# Lecture notes: designing a binder for ribosome-binding factor A

The target is ribosome-binding factor A from a Dadabacteria bacterium.

Target sequence: MSHSYKRSARISDLLIKEISEMLVRGKIKDPRVSSASITAVRVTDDMGYAKVFFTSFDERSDTQEMLEGLKNATGYIKSTLSKRLRIKKIPNIEFEYDDLVEKGGRIDELIKDLSDEQA

Starting binder, the first template: SKKKLRRMIRIHFSRFKGALERIDEIEDEEEKEEYLEYFEEFFELNAEKFIKKLGKNSKDAKKFKKLFKAMKNYILDDDDDEEEIEELIEELLQ

The structures and the effects on binding described here are all computed, not measured: each effect is a call based on how a structure prediction model scored the interface.

## The second and fourth helices

The first variant carried Y35L, in the binder's second helix. Tyr35 lay against Asp13, which sits in a helix of the target. With leucine there, the variant was expected to be a much weaker binder, and the template stayed as it was. The model settled on no dependable placement for the variant, so its new contacts cannot be read. A likely reason is that leucine has neither the aromatic ring nor the hydroxyl of tyrosine, and is a poorer neighbor for a charged aspartate.

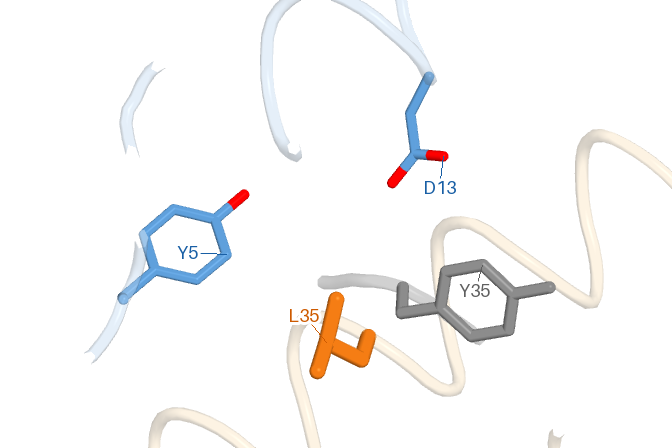
Close-up of Y35L with target residues Tyr5 and Asp13; the old side chain is gray, the new one orange and the target's residues blue. The close-ups each come from a single predicted structure, whose polar contacts are dashed; the text goes by what most predictions agree on, which may be fewer bonds.

Further along the same helix, the next variant tested N46L. Asn46 only grazed the target's Ser20 and Val24. The variant was expected to be a much weaker binder, so the swap was dropped. Again the model gave no trustworthy pose. Leucine cannot hydrogen-bond to Ser20 through its side chain, which may have counted against it, but it should have suited Val24, so the contacts do not account for the size of the drop.

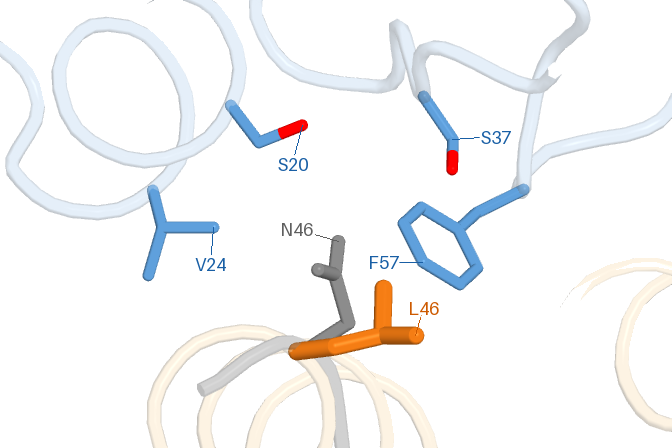
Close-up of N46L with target residues Ser20, Val24, Ser37 and Phe57.

L93Y moved attention to the binder's fourth helix, where Leu93 rested on the target's Leu114, one nonpolar side chain against another. This variant, too, was expected to be a much weaker binder, and the template was kept. No reliable contacts came with the prediction. Tyrosine is larger than leucine and brings a polar hydroxyl, so it may have been a poor fit beside Leu114.

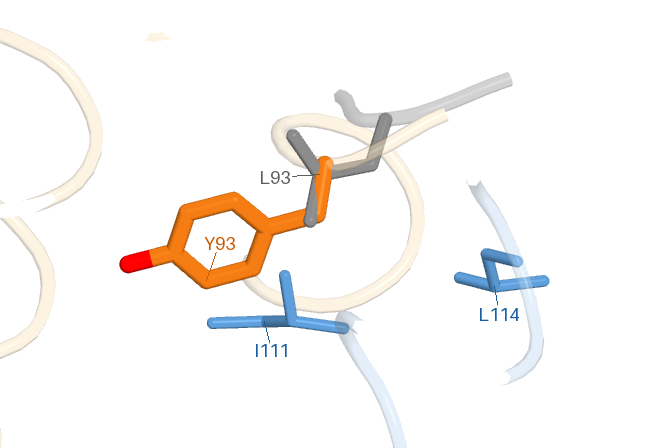
Close-up of L93Y, laid onto the earlier design's pose, with target residues Ile111 and Leu114.

Back in the second helix, Y38P replaced a tyrosine that lay along the target's Lys17. The variant was expected to be a much weaker binder and was set aside. Its interface could not be placed with confidence. Proline is a poor residue for the middle of a helix, because its ring restricts the backbone and it has no backbone N–H to give to the helix's hydrogen bonds. The swap therefore probably disturbed the helix as well as removing an aromatic ring.

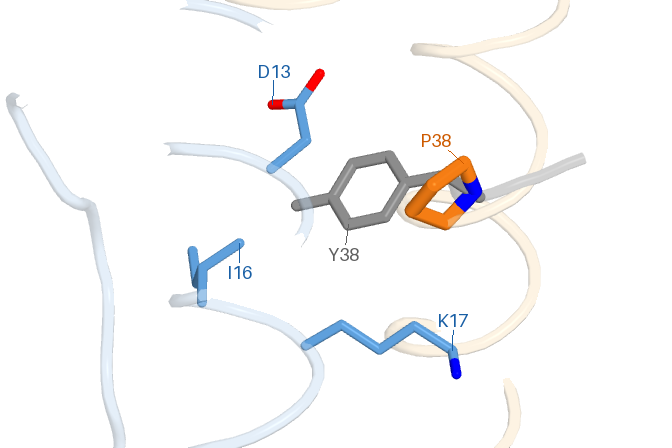
Close-up of Y38P, laid onto the earlier design's pose, with target residues Asp13, Ile16 and Lys17.

E90D was the most conservative swap so far: the charge stayed and the side chain became one carbon shorter. In the template, Glu90 of the fourth helix touched the target's Leu114. Even so, the variant was expected to be a much weaker binder, and the template did not change. The model offered no firm pose. The shorter side chain may reach Leu114 less well, but nothing in the contacts explains so large an effect.

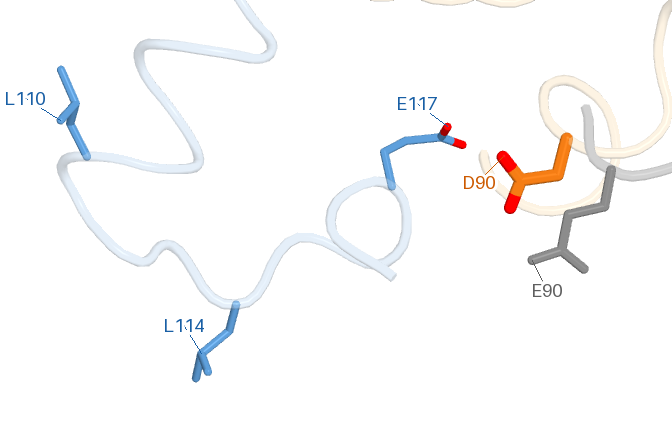
Close-up of E90D with target residues Leu110, Leu114 and Glu117.

## The first helix and its neighbors

The next variant joined two swaps, K4M + Y38P. Lys4, in the binder's first helix, lay against Phe57 and Asp58 in a target loop, with its positive charge close to that of Arg60. Tyr38 again touched Lys17. The pair was expected to be a much weaker binder, so neither swap was carried forward. There was no dependable pose to read. Y38P had fared just as badly alone, so proline may be enough to explain the result, and the variant says little about K4M.

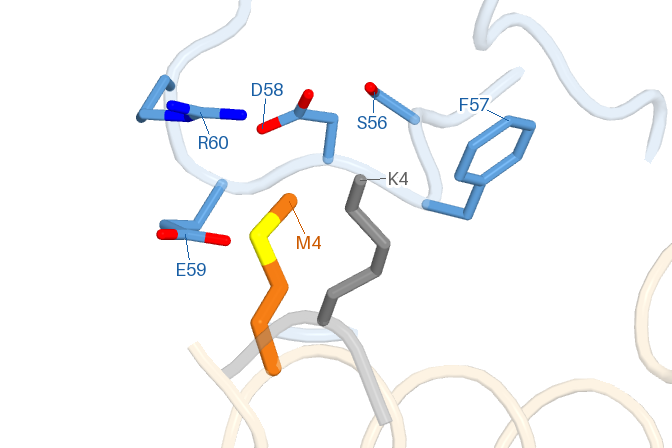
Close-up of K4M from the K4M + Y38P variant, laid onto the earlier design's pose, with target residues Ser56, Phe57, Asp58, Glu59 and Arg60.

K4M was then made alone, on the same template, with the same lysine near Phe57, Asp58 and Arg60. This variant was expected to be a stronger binder, and K4M became part of the template. Met4 kept the contacts with Phe57 and Asp58. Elsewhere, the binder's Arg7 gained a hydrogen bond to Tyr97, and its Ile89 came to rest on Ile111. The likely reason is that methionine keeps a long, flexible side chain against Phe57 while removing a positive charge that sat near Arg60.

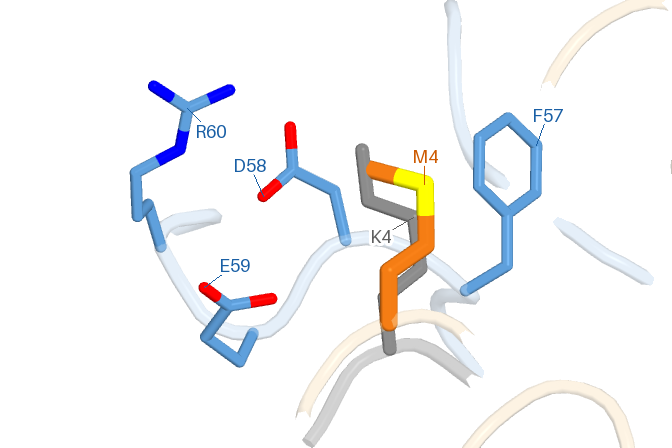
Close-up of K4M with target residues Phe57, Asp58, Glu59 and Arg60.

On the updated template, R22Y changed a residue near the end of the first helix. Arg22 formed a salt bridge with the target's Asp13 and also touched Ala9. The variant was expected to be a much weaker binder, and Arg22 was retained. The prediction did not fix the new tyrosine in place. Tyrosine carries no positive charge to set against Asp13, which is the simplest explanation for the loss.

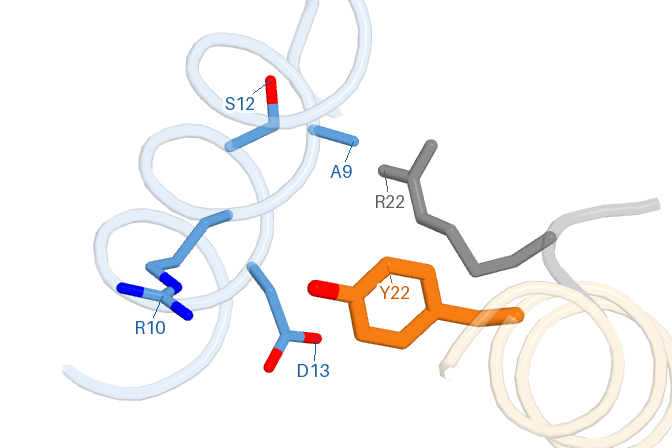
Close-up of R22Y with target residues Ala9, Arg10, Ser12 and Asp13.

I11V + E27F paired a first-helix swap with one in the loop that follows. Ile11 sat among the target's Ser37, Thr55, Phe57 and Leu100, while Glu27 touched Met1. Together the swaps were expected to make a much weaker binder, and both were left out. Neither new side chain had a trustworthy position. Valine is one carbon smaller than isoleucine and may fill its site less fully, but the two effects cannot be separated here.

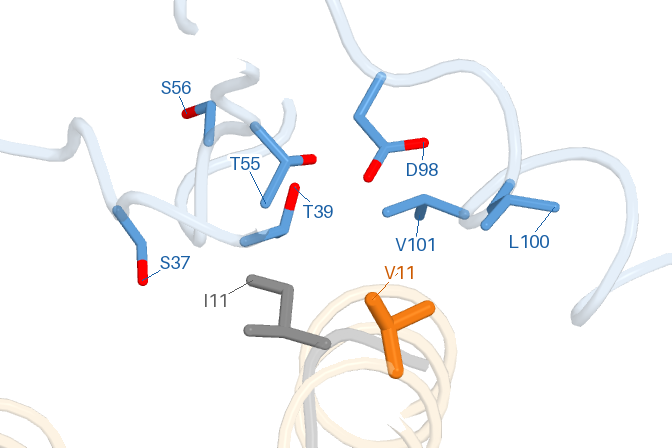
Close-up of I11V from the I11V + E27F variant, with target residues Ser37, Thr39, Thr55, Ser56, Asp98, Leu100 and Val101.

F13M + I89N altered the first and fourth helices at once. Phe13 touched the target's Ile107, and Ile89 lay on Ile111. The double variant was expected to be a much weaker binder, and the template stood. The model reached no firm view of the interface. Asparagine is polar, and so a doubtful partner for Ile111, but this variant alone cannot say which swap did the harm.

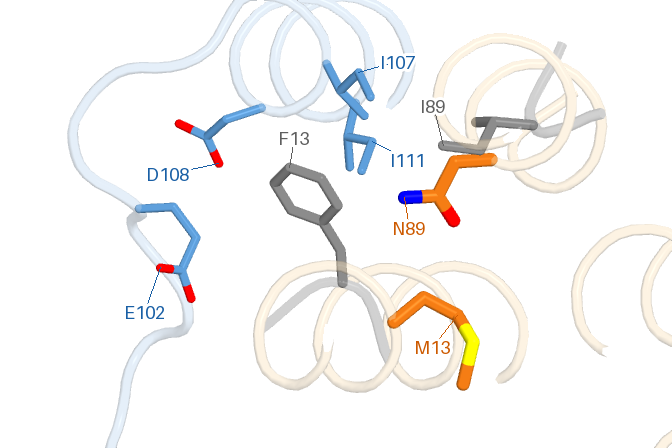
Close-up of F13M + I89N, laid onto the earlier design's pose, with target residues Glu102, Ile107, Asp108 and Ile111.

## Across the three helices

E31V fell near the start of the second helix. In the current template, Glu31 had no lasting contact with the target. The variant was expected to bind about as well as the template, so it was not adopted. Val31 did find Tyr5, and there were new contacts from Glu27 to Ser2 and from Phe42 to Lys17, while Tyr35 lost its contact with Asp13. The gains and the loss may roughly have cancelled.

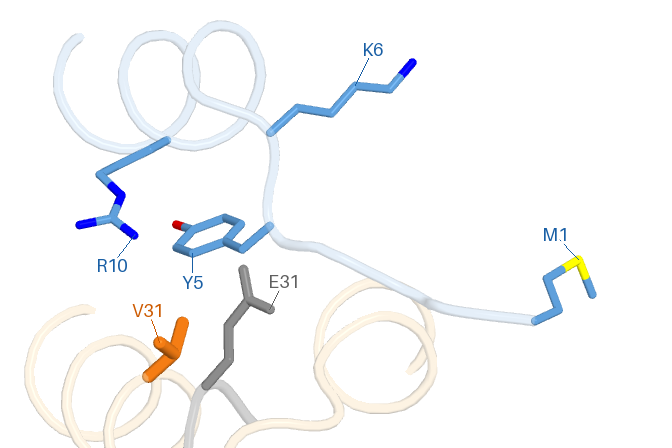
Close-up of E31V with target residues Met1, Tyr5, Lys6 and Arg10.

L45R put a charge in the middle of the second helix, where Leu45 had lain against the target's Glu21 and Val24. The variant was expected to be a much weaker binder, and leucine was kept. Arg45 still touched Val24 but came close to Arg25, a residue of the same charge. Ser1 gained a hydrogen bond to Glu59, while three contacts made by other binder residues disappeared: Arg22 with Ala9, Glu34 with Arg10, and Tyr38 with Asp13. Repulsion between the two arginines probably contributed.

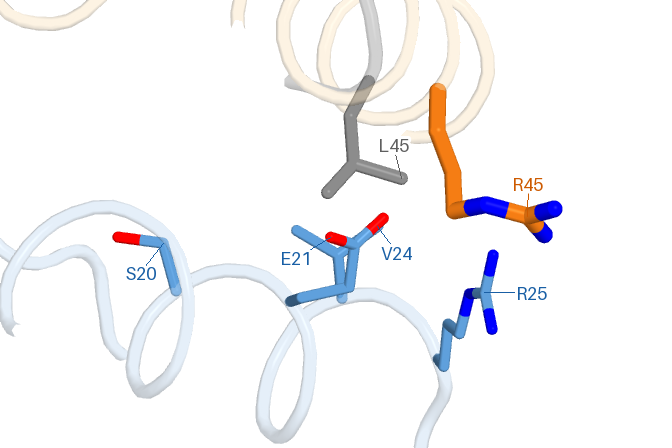
Close-up of L45R with target residues Ser20, Glu21, Val24 and Arg25.

R22I + E82F returned to Arg22, with its salt bridge to Asp13 and its contact with Ala9, and added a swap in the fourth helix, where Glu82 touched Ile107. The pair was expected to be a much weaker binder, and neither swap was kept. The new contacts were left unresolved. Isoleucine, like the tyrosine tried earlier, cannot supply a positive charge for Asp13. That could explain the result, though the share due to E82F is unknown.

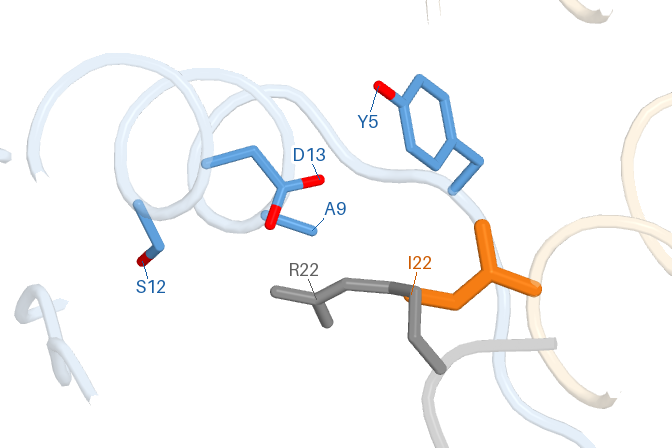
Close-up of R22I from the R22I + E82F variant, with target residues Tyr5, Ala9, Ser12 and Asp13.

F13M was next tried by itself, with Phe13 still resting on Ile107. The variant was expected to bind about equally well, so the template kept its phenylalanine. Met13 touched Leu110 instead, and the binder's Lys17 gained a salt bridge with Asp113. One nonpolar side chain probably stood in adequately for another. The result also suggests that I89N did much of the damage in the earlier pair, unless the two swaps were harmful only together.

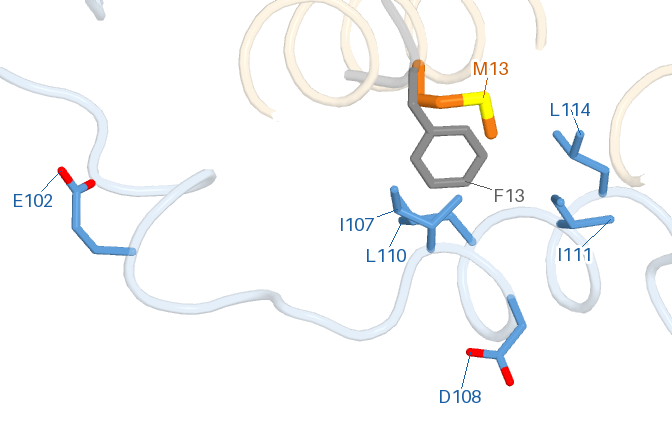
Close-up of F13M with target residues Glu102, Ile107, Asp108, Leu110, Ile111 and Leu114.

K3R + Y35L combined a like-for-like change of charge in the first helix with a swap already seen in the second. Lys3 lay on the target's Glu59, and Tyr35 on Asp13. The variant was expected to be a much weaker binder, and the template was unchanged. Arg3 kept the contact with Glu59, but Leu35 only grazed Asp13. Arg7 lost its hydrogen bond to Tyr97, and Arg22 its contact with Ala9. Since Y35L had done as badly alone, it is the likelier cause, though K3R was not tested separately.

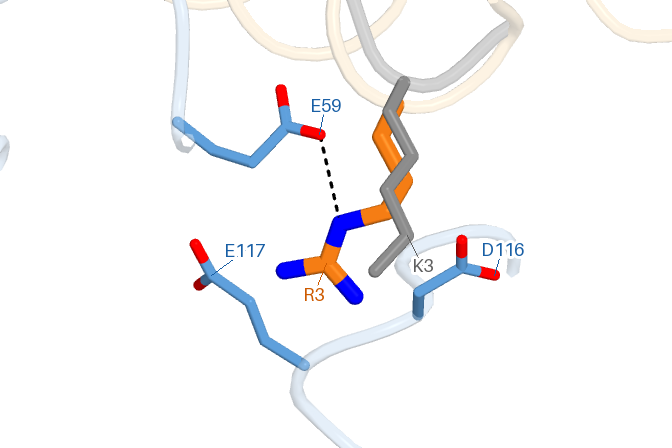
Close-up of K3R from the K3R + Y35L variant, with target residues Glu59, Asp116 and Glu117.

R7L + N46S took away two polar side chains and put back a nonpolar one and a small polar one. Arg7 hydrogen-bonded to the backbone of Ser56 and to Tyr97, and lay against Phe57 and Glu59. Asn46 only skimmed Ser20 and Val24. The variant was expected to be a weaker binder, and both original residues stayed. Leu7 still touched Phe57 and Glu59 but had lost both hydrogen bonds, which leucine's side chain cannot make. Ser46 hardly met Val24, while Leu45 gained a contact with Ser20. The missing hydrogen bonds are a plausible cause, but the pair was never separated.

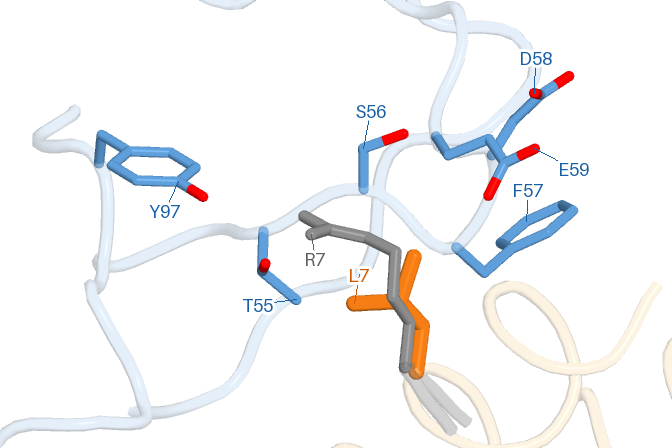
Close-up of R7L from the R7L + N46S variant, with target residues Thr55, Ser56, Phe57, Asp58, Glu59 and Tyr97.

## The second helix, from Tyr31 to Tyr46E31Y revisited the position near the start of this helix, where Glu31 made no lasting contact with the target. The variant was expected to be a stronger binder, and the template now carried K4M + E31Y. Tyr31 lay against Arg10 and hydrogen-bonded to Asp13. Around it, Asp28 gained a salt bridge with Arg10, Tyr38 touched Leu14 and Phe42 touched Lys17, while Arg22 lost Ala9 and Glu34 lost its salt bridge with Arg10. Tyrosine probably helped by offering both an aromatic ring and a hydroxyl to a polar, charged patch, where valine had offered only a small nonpolar group.

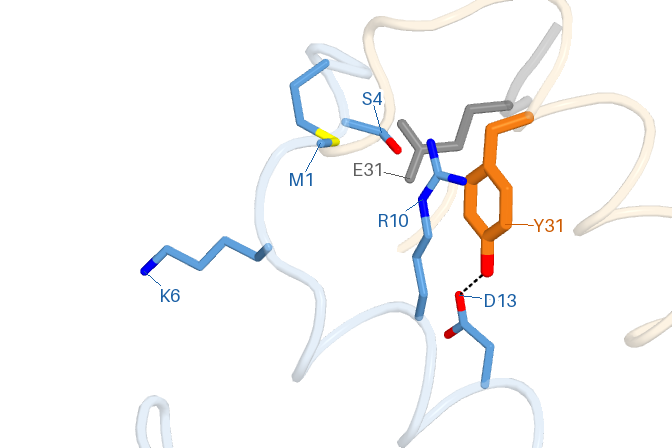
Close-up of E31Y with target residues Met1, Ser4, Lys6, Arg10 and Asp13.

F42V + N46Y changed two residues one helical turn apart. Phe42 lay against the target's Ile16, Lys17 and Ser20, while Asn46 made only slight contact with Ser20 and Val24. Together they were expected to make a stronger binder, and both were carried forward. Val42 kept Ile16 and Lys17 but gave up Ser20. Tyr46 hydrogen-bonded to Ser20 and to the backbone of Ile38, and touched Ser20, Val24 and Ser37. Arg10 gained a hydrogen bond to the backbone of Val101, Leu45 reached Ser20, and Leu93 reached Ile111. Tyrosine's size and hydroxyl probably account for the new contacts at position 46, but the benefit belongs to the pair.

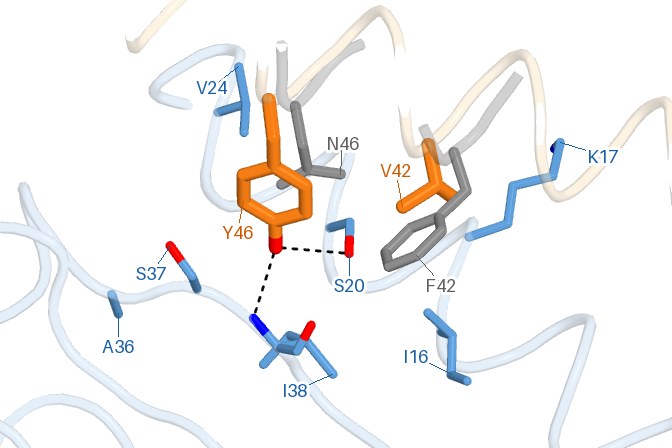
Close-up of N46Y + F42V with target residues Ile16, Lys17, Ser20, Val24, Ala36, Ser37 and Ile38.

## The final design

The last template, K4M + E31Y + F42V + N46Y, was the best design overall, and it was expected to be a much stronger binder than the starting one.

Final binder: SKKMLRRMIRIHFSRFKGALERIDEIEDEEYKEEYLEYFEEVFELYAEKFIKKLGKNSKDAKKFKKLFKAMKNYILDDDDDEEEIEELIEELLQ

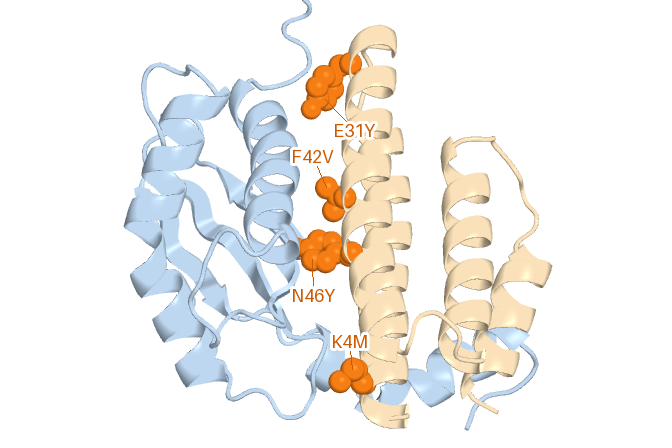
The whole final complex, with the target in pale blue, the binder in pale orange, and the side chains that differ from the start as orange spheres.

## What this target wants from a binder

The predictions favor a first helix that is nonpolar where it meets Phe57 and positively charged where it meets Asp13. At position 4, methionine suited Phe57 better than a lysine close to Arg60. At position 22, arginine looks worth keeping for its salt bridge with Asp13: tyrosine failed there alone, and isoleucine failed alongside a second swap. Arginine at position 7 reaches Ser56 and Tyr97 by hydrogen bonds. Its replacement by leucine coincided with weaker predicted binding, though only in a pair.

The second helix carries most of the rest. Position 31 favors tyrosine, which can meet both Arg10 and Asp13; valine there made no real difference. Position 35 also favors tyrosine over leucine, although its contact with Asp13 cannot be the whole story, since E31V lost that contact at no predicted cost. Position 45 calls for a nonpolar side chain, not a positive charge near Arg25. Position 46 seems to want a side chain that is both large and able to hydrogen-bond: tyrosine did well there, in company with F42V, while leucine did badly alone. Proline at position 38 is best avoided.

The fourth helix favors nonpolar side chains at positions 89 and 93, facing Ile111. The evidence is firmer for leucine over tyrosine at 93 than for isoleucine at 89, where asparagine was tried only beside F13M. Position 13 accepted either phenylalanine or methionine. Glutamate at position 90 is safer left alone, even though the contacts do not show why.

The broader lesson is to match each side chain to its neighbors on the target: nonpolar against nonpolar, opposite charges together, like charges apart, and tyrosine where a surface offers both something to cover and something to hydrogen-bond.